User: The target is ribosome hibernation promoting factor from Pelagicoccus: MNRIIISCNHFEITDSIKSFVHMKFRRLFHHYEDMIRIRVELTLDSGKASEKRFQARALIELRGPDIVANAESENAYAALDAIFDKAERQLRHRVRLARHKRERVIHRLRRSARMPRAFRQLLPA

The starting binder is an antibody Fv: VH: QVQLVQSGAEVKKPGASVKLSCKASGYEFTYFGLHWVRQAPGQSLEWLGWIDPEDGKTQYSQKFQDRVTITRDTSARTSYMELSSLRSGDTAVYFCARMEYLPDSKESGYWGKGTLVTVSS VL: DIQMTQSPDSLAVSLGERATINCKSSQSLYSYLFGGYALAWYQQKPGQPPKVLIYWASKRASGVPDRFSASGSGTDFTLTISSLQAADVAVYYCHQSLQKPLTFGQGTKVEIK

Predicted starting complex, target first:
């Protein structure tokens, strides 16, 4: 099942763009197990200045809140690189926050290790 | 570790058909298109067609469109090229290739070793 | 269809000297999707499949020595080997990927003088 969905507006998707998106964005699945799906949208807007001609959007569907990244650029690859970098940074931040929160829970549980013996047997080492 | 493993050499008579195979490994088969390209002895490279393994969509060279059929089997990670109504001018090495030009050159150009097809009476 | 024409058809160069190959397309190879020119250079040795040297007109592929360089725009492109080595004896092809059918130049055979 393809968990990376690609759409192009106002131009026909090419093999190279499909390959690039798959190769680049598949790496995100390796870093975050709660990821459900990635949607990548690329739009050509010939009415804008050349540096904003391509607009890219990534929607990272997670079990928790989704991540959205947007960027504009003069060419398709640059726009896709930009949304990948933004999405990866947001995912890395999300993982770091989850780890920090888990560490505080473990710390709190260790402080409560002075509770009755039966309850302590449920605590991690 | 990307590999395109092609079927063995073929000898055919004029008027026959040939079906060549190209088995892919070391990457996600449906992420990249496959091209078929031939090279007659002492000649340049000649593009035959292309297939998108995801949906099986094809495009063929106008010169060959009446005689060439490109297919794939996604479970076998294999593309097939069939050329019918063979003639002596079809004697060539037939390559399958992944010819995407990505910004990271680690993913650029992978070619099979080619399959020699000889057409003679 | 986009025609690709190389010159010369063959080239003999002394070891250590510069080899220059030209390629002309019948129409511009500019792609606004890539922000550049859809032109690649291939090297092919006897009995081997082609090997990509240059893509997007000027970008060197991974593992390709820096003595290989390329330039060009529009319809005119050049491959340069700054100091020819024995390992560079091969046939070189230019190739456009702007539109199907994909097309190749007729090839340039590079030999040691």
């Amino acid at each position: 099942m393809n968990r990376i969905i690609i759409s192009c507006n106002h131009f026909e998707i090419t093999d190279s763009i499909k390959s690039f998106v798959h190769m680049k964005f598949r790496r995100l699945f390796h870093h975050y197990e709660d990821m459900i799906r990635i949607r990548v949208e690329l739009t050509l807007d010939s009415g804008k200045a050349s540096e904003k001609r391509f607009q890219a959007r990534a929607l990272i569907e997670l079990r928790g809140p989704d991540i959205v990244a947007n960027a504009e650029s003069e060419n398709a690859y640059a726009a896709l690189d930009a949304i990948f970098d933004k999405a990866e940074r947001q995912l890395r931040h999300r993982v770091r926050l989850a780890r920090h929160k888990r560490e505080r829970v473990i710390h709190r549980l260790r402080r409560s290790a002075r509770m009755p013996r039966a309850f302590r047997q449920l605590l991690p080492a | 570790q990307v590999q395109l493993v092609q079927s063995g050499a073929e000898v055919k008579k004029p008027g026959a058909s040939v079906k060549l195979s190209c088995k892919a490994s070391g990457y996600e088969f449906t992420y990249f298109g496959l091209h078929w390209v031939r090279q007659a002895p002492g000649q340049s490279l000649e593009w035959l067609g292309w297939i998108d393994p995801e949906d099986g969509k094809t495009q063929y060279s106008q010169k060959f469109q009446d005689r060439v059929t490109i297919t794939r089997d996604t479970s076998a990670r294999t593309s097939y090229m069939e050329l019918s109504s063979l003639r002596s001018g079809d004697t060539a090495v037939y390559f399958c290739a992944r010819m995407e030009y990505l910004p990271d050159s680690k993913e650029s150009g992978y070619w099979g070793k080619g399959t020699l097809v000889t057409v003679s009476s | 269809d986009i025609q690709m024409t190389q010159s010369p058809d063959s080239l003999a160069v002394s070891l250590g000297e510069r080899a220059t190959i030209n390629c002309k397309s019948s129409q511009s190879l500019y792609s606004y999707l890539f922000g550049g020119y859809a032109l690649a250079w291939y090297q092919q040795k006897p009995g081997q499949p082609p090997k990509v040297l240059i893509y997007w007109a000027s970008k060197r592929a991974s593992g390709v020595p820096d003595r290989f360089s390329a330039s060009g725009s529009g319809t005119d492109f050049t491959l340069t080997i700054s100091s020819l080595q024995a390992a560079d004896v091969a046939v070189y092809y230019c190739h456009q990927s702007l539109q199907k059918p994909l097309t190749f130049g007729q090839g340039t055979k590079v030999e040691i003088k």

How does it sit?

Expert: The heavy chain (HC) lies along the target helix spanning Asp15 to Arg26. The light chain (LC) covers a neighbouring hydrophobic patch that includes target Phe11, Ile17, Phe54 and Tyr77. Residues marked HC or LC are the binder's, numbered sequentially along each chain. Every structure and binding effect described here is computed, not measured.

User: HC Asp52, in CDR-H2, forms a salt bridge with target Lys18. Which way does affinity move with HC Asp52→Trp?

Expert: Sharply upward, in the prediction. The tryptophan rests against target Asp15 and Lys18. The salt bridge is gone, as is the one from HC Glu54 to that lysine, so covering this part of the helix seems worth more than pairing its charge. This candidate becomes the incumbent, the design that further mutations build on.

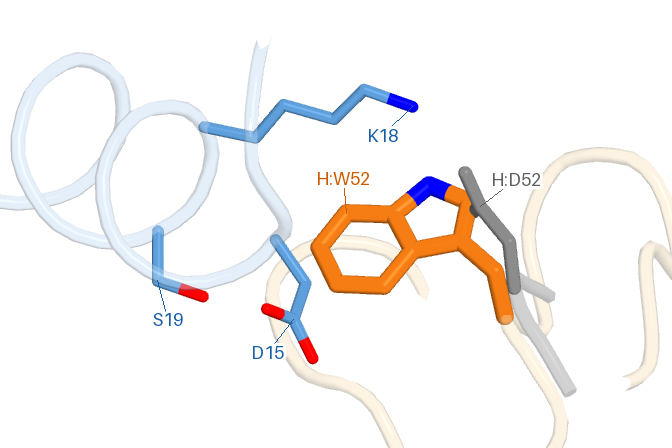
HC Asp52→Trp, with the old side chain gray, the new one orange, and target Asp15, Lys18 and Ser19 blue. These views use one predicted model apiece and draw its polar contacts as dashes; the text follows the consensus of the predictions, so the two can differ.

User: HC Tyr31 touches target His22 and Arg26, and its backbone hydrogen-bonds to Ser19. HC Leu102 meets target Ser19 and Phe20, while LC Phe34 meets target Tyr77. Does combining HC Tyr31→Phe, HC Leu102→Arg and LC Phe34→Gly gain or lose affinity?

Expert: It loses a great deal of predicted affinity, so the incumbent stays. HC Phe31 keeps the old contacts and adds target Met23, HC Arg102 retains only target Phe20, and LC Gly34 just grazes target Asn75 and Tyr77. Putting a charge in place of leucine may be costly, but this candidate cannot separate the mutations.

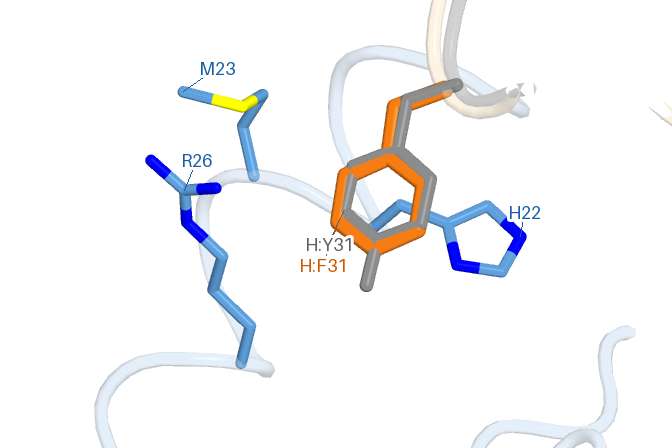
HC Tyr31→Phe beside target His22, Met23 and Arg26.

User: HC Pro103, in CDR-H3, nestles against target Phe20 and Tyr77. Does HC Pro103→Leu compromise recognition or improve it?

Expert: Predicted recognition is badly compromised, and the mutation is dropped. No reliable placement emerges, so the new contacts are unknown. Proline may both shape the loop and fit compactly against those aromatic rings.

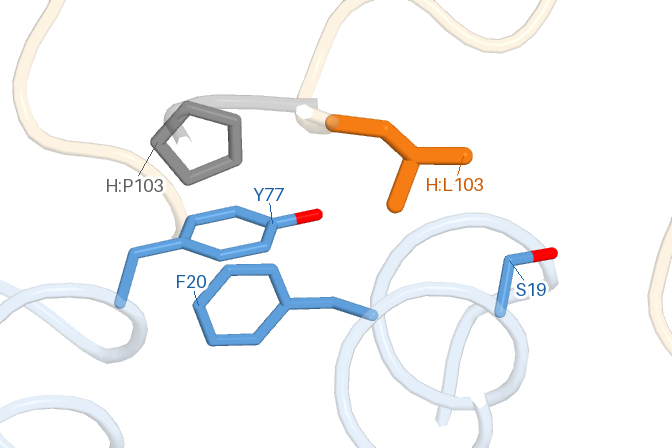
HC Pro103→Leu, overlaid on the earlier design's pose, with target Ser19, Phe20 and Tyr77.

User: HC Tyr31 contacts target Ser19, His22 and Arg26, HC Glu54 brushes target Asn2, and HC Asp104 sits near the like-charged target Asp81. Tell me plainly whether HC Tyr31→Ser, HC Glu54→Asp and HC Asp104→Gly together help or harm binding.

Expert: They harm predicted binding severely, and none is kept. HC Ser31 holds only the backbone bond, HC Asp54 still brushes target Asn2, and HC Gly104 makes no lasting contact. HC Phe32 also loses target Met23, and HC Trp52 loses target Asp15. Removing the ring at HC 31 is a plausible cause, though it is not isolated.

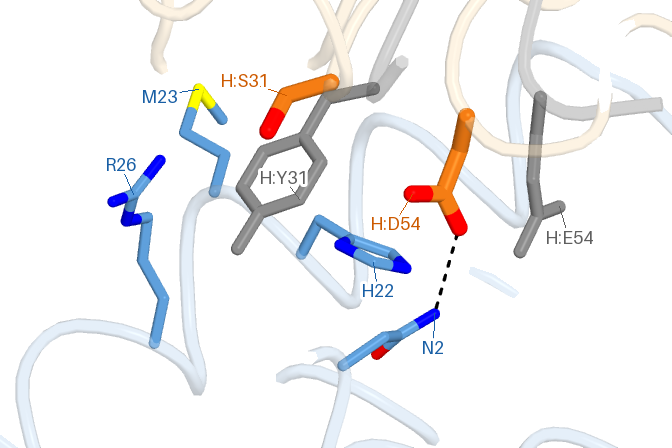
HC Tyr31→Ser and HC Glu54→Asp with target Asn2, His22, Met23 and Arg26.

User: HC Trp52 covers target Asp15 and Lys18, HC Pro103 meets target Phe20 and Tyr77, and LC Phe34 shares that tyrosine. What follows from HC Trp52→Met, HC Pro103→Leu and LC Phe34→Tyr?

Expert: Decline, and a steep one by prediction, so the incumbent stands. There is no trustworthy pose to inspect. HC Pro103→Leu is very damaging alone and could account for this, leaving the other mutations unjudged.

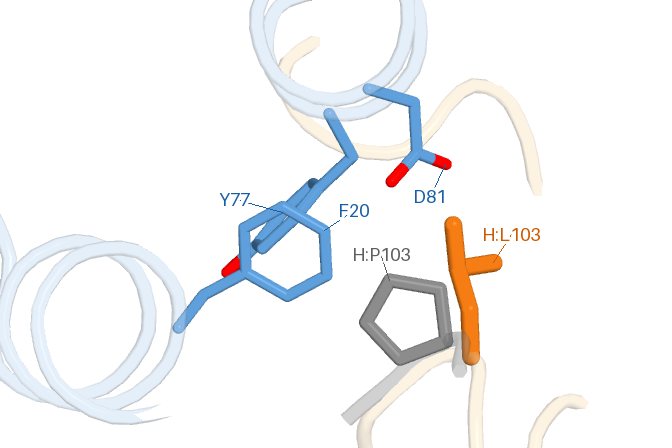
HC Pro103→Leu near target Phe20, Tyr77 and Asp81.

User: LC Leu33, in CDR-L1, sits among target Phe11, Thr14, Ile17, Phe54 and Ala76, with backbone-to-backbone hydrogen bonds to Ala76 and Tyr77. Where does affinity go with LC Leu33→Glu?

Expert: Nowhere much: predicted affinity stays about level, and the incumbent remains. The glutamate keeps the backbone bonds, lies against target Thr14, Ile17 and Tyr77, and hydrogen-bonds to Thr14. That polar contact may offset the lost packing against the target's phenylalanines.

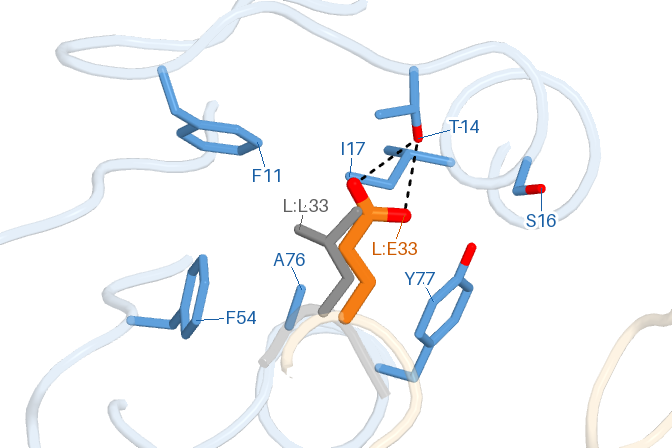
LC Leu33→Glu among target Phe11, Thr14, Ile17, Phe54, Ala76 and Tyr77.

User: HC Glu100, in CDR-H3, lies close to another negative charge, target Asp15. Does HC Glu100→Arg gain or lose affinity?

Expert: It is predicted to lose heavily and is discarded. The complex cannot be modelled with confidence, so contacts offer no explanation. Charge reversal looks attractive on paper, but arginine may be too bulky here or may disturb the loop.

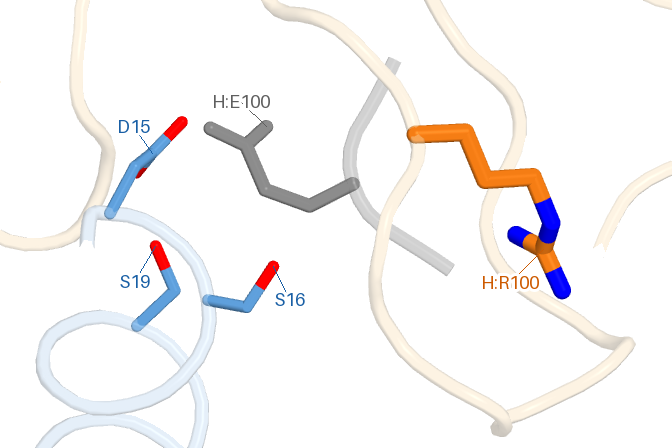
HC Glu100→Arg beside target Asp15, Ser16 and Ser19.

User: HC Trp52 rests on target Asp15 and Lys18. Does HC Trp52→Glu compromise recognition or improve it?

Expert: Computed recognition suffers greatly, so tryptophan stays. No dependable pose is found. With both aspartate and glutamate faring far worse, the site appears to prefer a broad ring to an acid, which target Asp15 could repel.

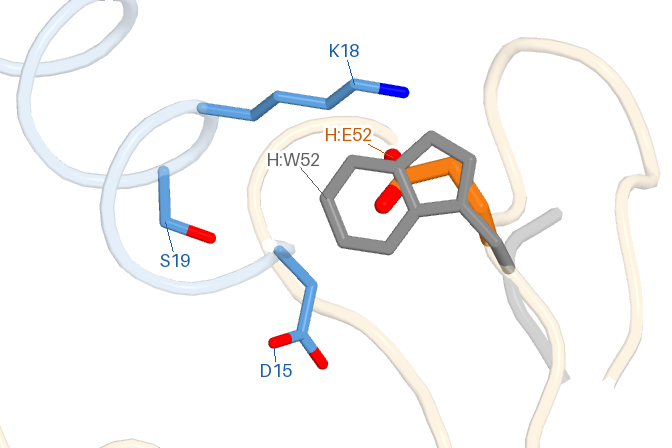
HC Trp52→Glu with target Asp15, Lys18 and Ser19.

User: HC Phe32, in CDR-H1, presses against target Ser19 and Met23. Plainly, does HC Phe32→Tyr help or harm?

Expert: It does major harm to predicted binding and is not kept. The binding arrangement becomes uncertain. Since tyrosine adds only a hydroxyl, there may be no room or hydrogen-bond partner at the ring's tip.

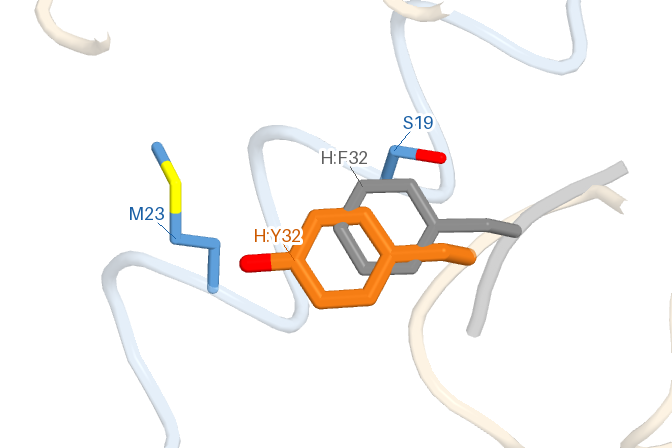
HC Phe32→Tyr next to target Ser19 and Met23.

User: LC Leu33 still touches target Phe11, Thr14, Ile17, Phe54 and Ala76, and bonds to the backbone of Ala76 and Tyr77. What verdict describes the effect of LC Leu33→Pro?

Expert: Improvement, as predicted, making this the incumbent. Proline keeps target Phe11, Ile17 and Phe54 and the backbone bond to Ala76, while giving up the bond to Tyr77. The contacts alone do not explain the gain; the ring may hold the loop in a shape suited to the patch.

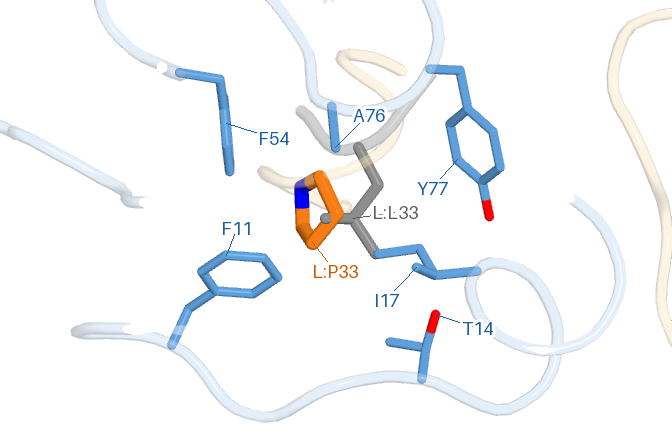
LC Leu33→Pro among target Phe11, Thr14, Ile17, Phe54, Ala76 and Tyr77.

User: LC Lys100, in CDR-L3, makes a salt bridge with target Asp15. Which direction does affinity take with LC Lys100→His?

Expert: Far downward in the prediction, so lysine is retained. The histidine finds no stable contact. Target Asp15 gains a hydrogen bond from HC His35, but loses its bond to HC Trp50 and its packing with HC Trp52. The long, charged lysine probably anchors that arrangement as a shorter, mostly neutral histidine cannot.

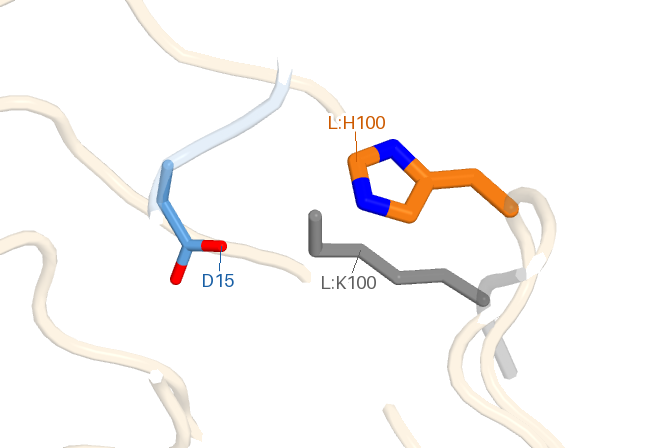
LC Lys100→His with target Asp15.

User: HC Leu102 now lies against target Ser16, Ser19 and Phe20. Does HC Leu102→Arg alone gain or lose affinity?

Expert: It loses a lot of computed affinity, and the incumbent holds. Arginine keeps target Ser19 and Phe20, and HC Tyr101 gains a backbone hydrogen bond to target Ser16, but HC Pro103 comes away from target Phe20. A long, charged side chain seems to upset the hydrophobic fit. This could also explain the earlier combination containing it.

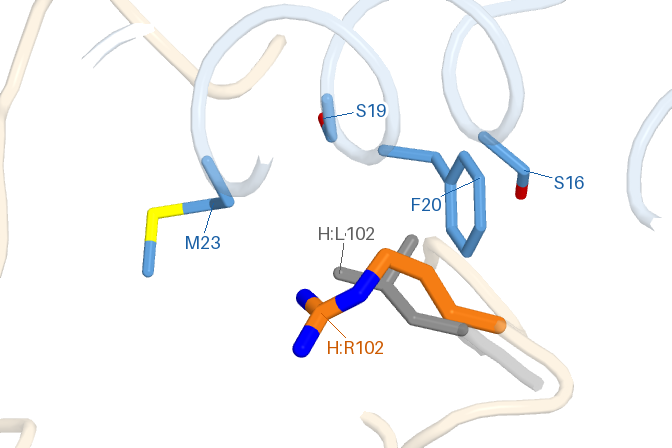
HC Leu102→Arg beside target Ser16, Ser19, Phe20 and Met23.

User: HC Tyr31 now touches target His22, Met23 and Arg26, with its backbone bonded to Ser19. Does HC Tyr31→Phe alone compromise recognition or improve it?

Expert: Neither; predicted recognition is essentially unaffected, and the incumbent is unchanged. Phenylalanine makes the same contacts, suggesting that the hydroxyl contributes little.

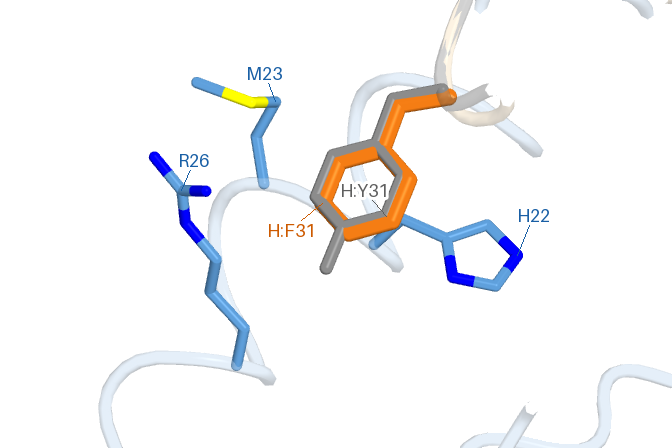
HC Tyr31→Phe with target His22, Met23 and Arg26.

User: HC Tyr31 has those same contacts. LC Tyr32 skims target Arg53, Phe54 and Asn75, while LC Phe34 leans on target Tyr77 and has a backbone hydrogen bond to Asn75. Do HC Tyr31→Phe, LC Tyr32→Ile and LC Phe34→Gly together help or harm?

Expert: They help predicted binding, and all enter the incumbent. HC Phe31 preserves its contacts, LC Ile32 settles against target Phe54, and LC Gly34 scarcely reaches target Asn75 and Tyr77. LC Trp56 now meets target Tyr77, and HC Tyr101 gains a backbone bond to target Ser16. Because HC Tyr31→Phe is neutral alone, the LC pair probably supplies the gain, perhaps by reseating CDR-L1, though neither mutation can be credited separately.

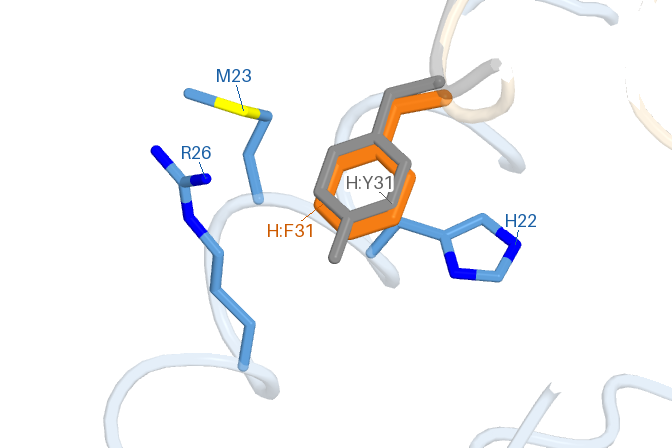
HC Tyr31→Phe alongside target His22, Met23 and Arg26.

User: Which design is best overall?

Expert: This last incumbent: VH: QVQLVQSGAEVKKPGASVKLSCKASGYEFTFFGLHWVRQAPGQSLEWLGWIWPEDGKTQYSQKFQDRVTITRDTSARTSYMELSSLRSGDTAVYFCARMEYLPDSKESGYWGKGTLVTVSS VL: DIQMTQSPDSLAVSLGERATINCKSSQSLYSIPGGGYALAWYQQKPGQPPKVLIYWASKRASGVPDRFSASGSGTDFTLTISSLQAADVAVYYCHQSLQKPLTFGQGTKVEIK

It carries HC Tyr31→Phe, HC Asp52→Trp, LC Tyr32→Ile, LC Leu33→Pro and LC Phe34→Gly. It is predicted to bind far better than the starting design, with a confidently modelled interface.

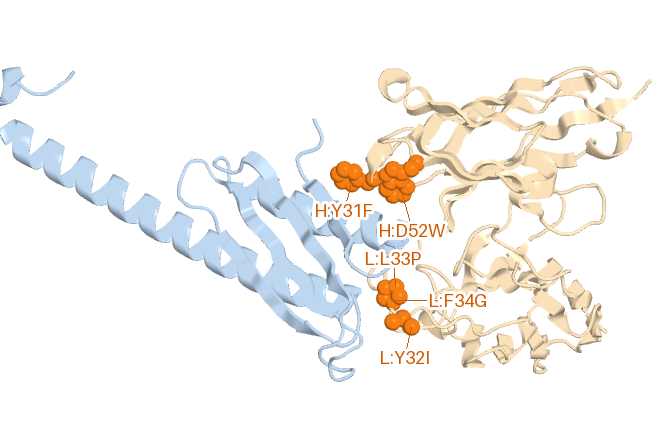
The final complex, with the target pale blue, the binder pale orange, and side chains that differ from the start as orange spheres.

User: What does this target want from a binder?

Expert: The predictions favor aromatic and hydrophobic cover along its helix: HC Trp52 over target Asp15 and Lys18, phenylalanine or tyrosine at HC 31 against target His22 and Arg26, HC Phe32 on target Met23, and HC Leu102 and Pro103 around target Phe20. They also favor pairing target Asp15 with LC Lys100.

At the patch around target Phe54, they prefer proline at LC 33, with its backbone bond to target Ala76, flanked by LC Ile32 and Gly34 together. They argue against acids at HC 52, arginine at HC 100 or 102, tyrosine at HC 32, leucine at HC 103 and histidine at LC 100.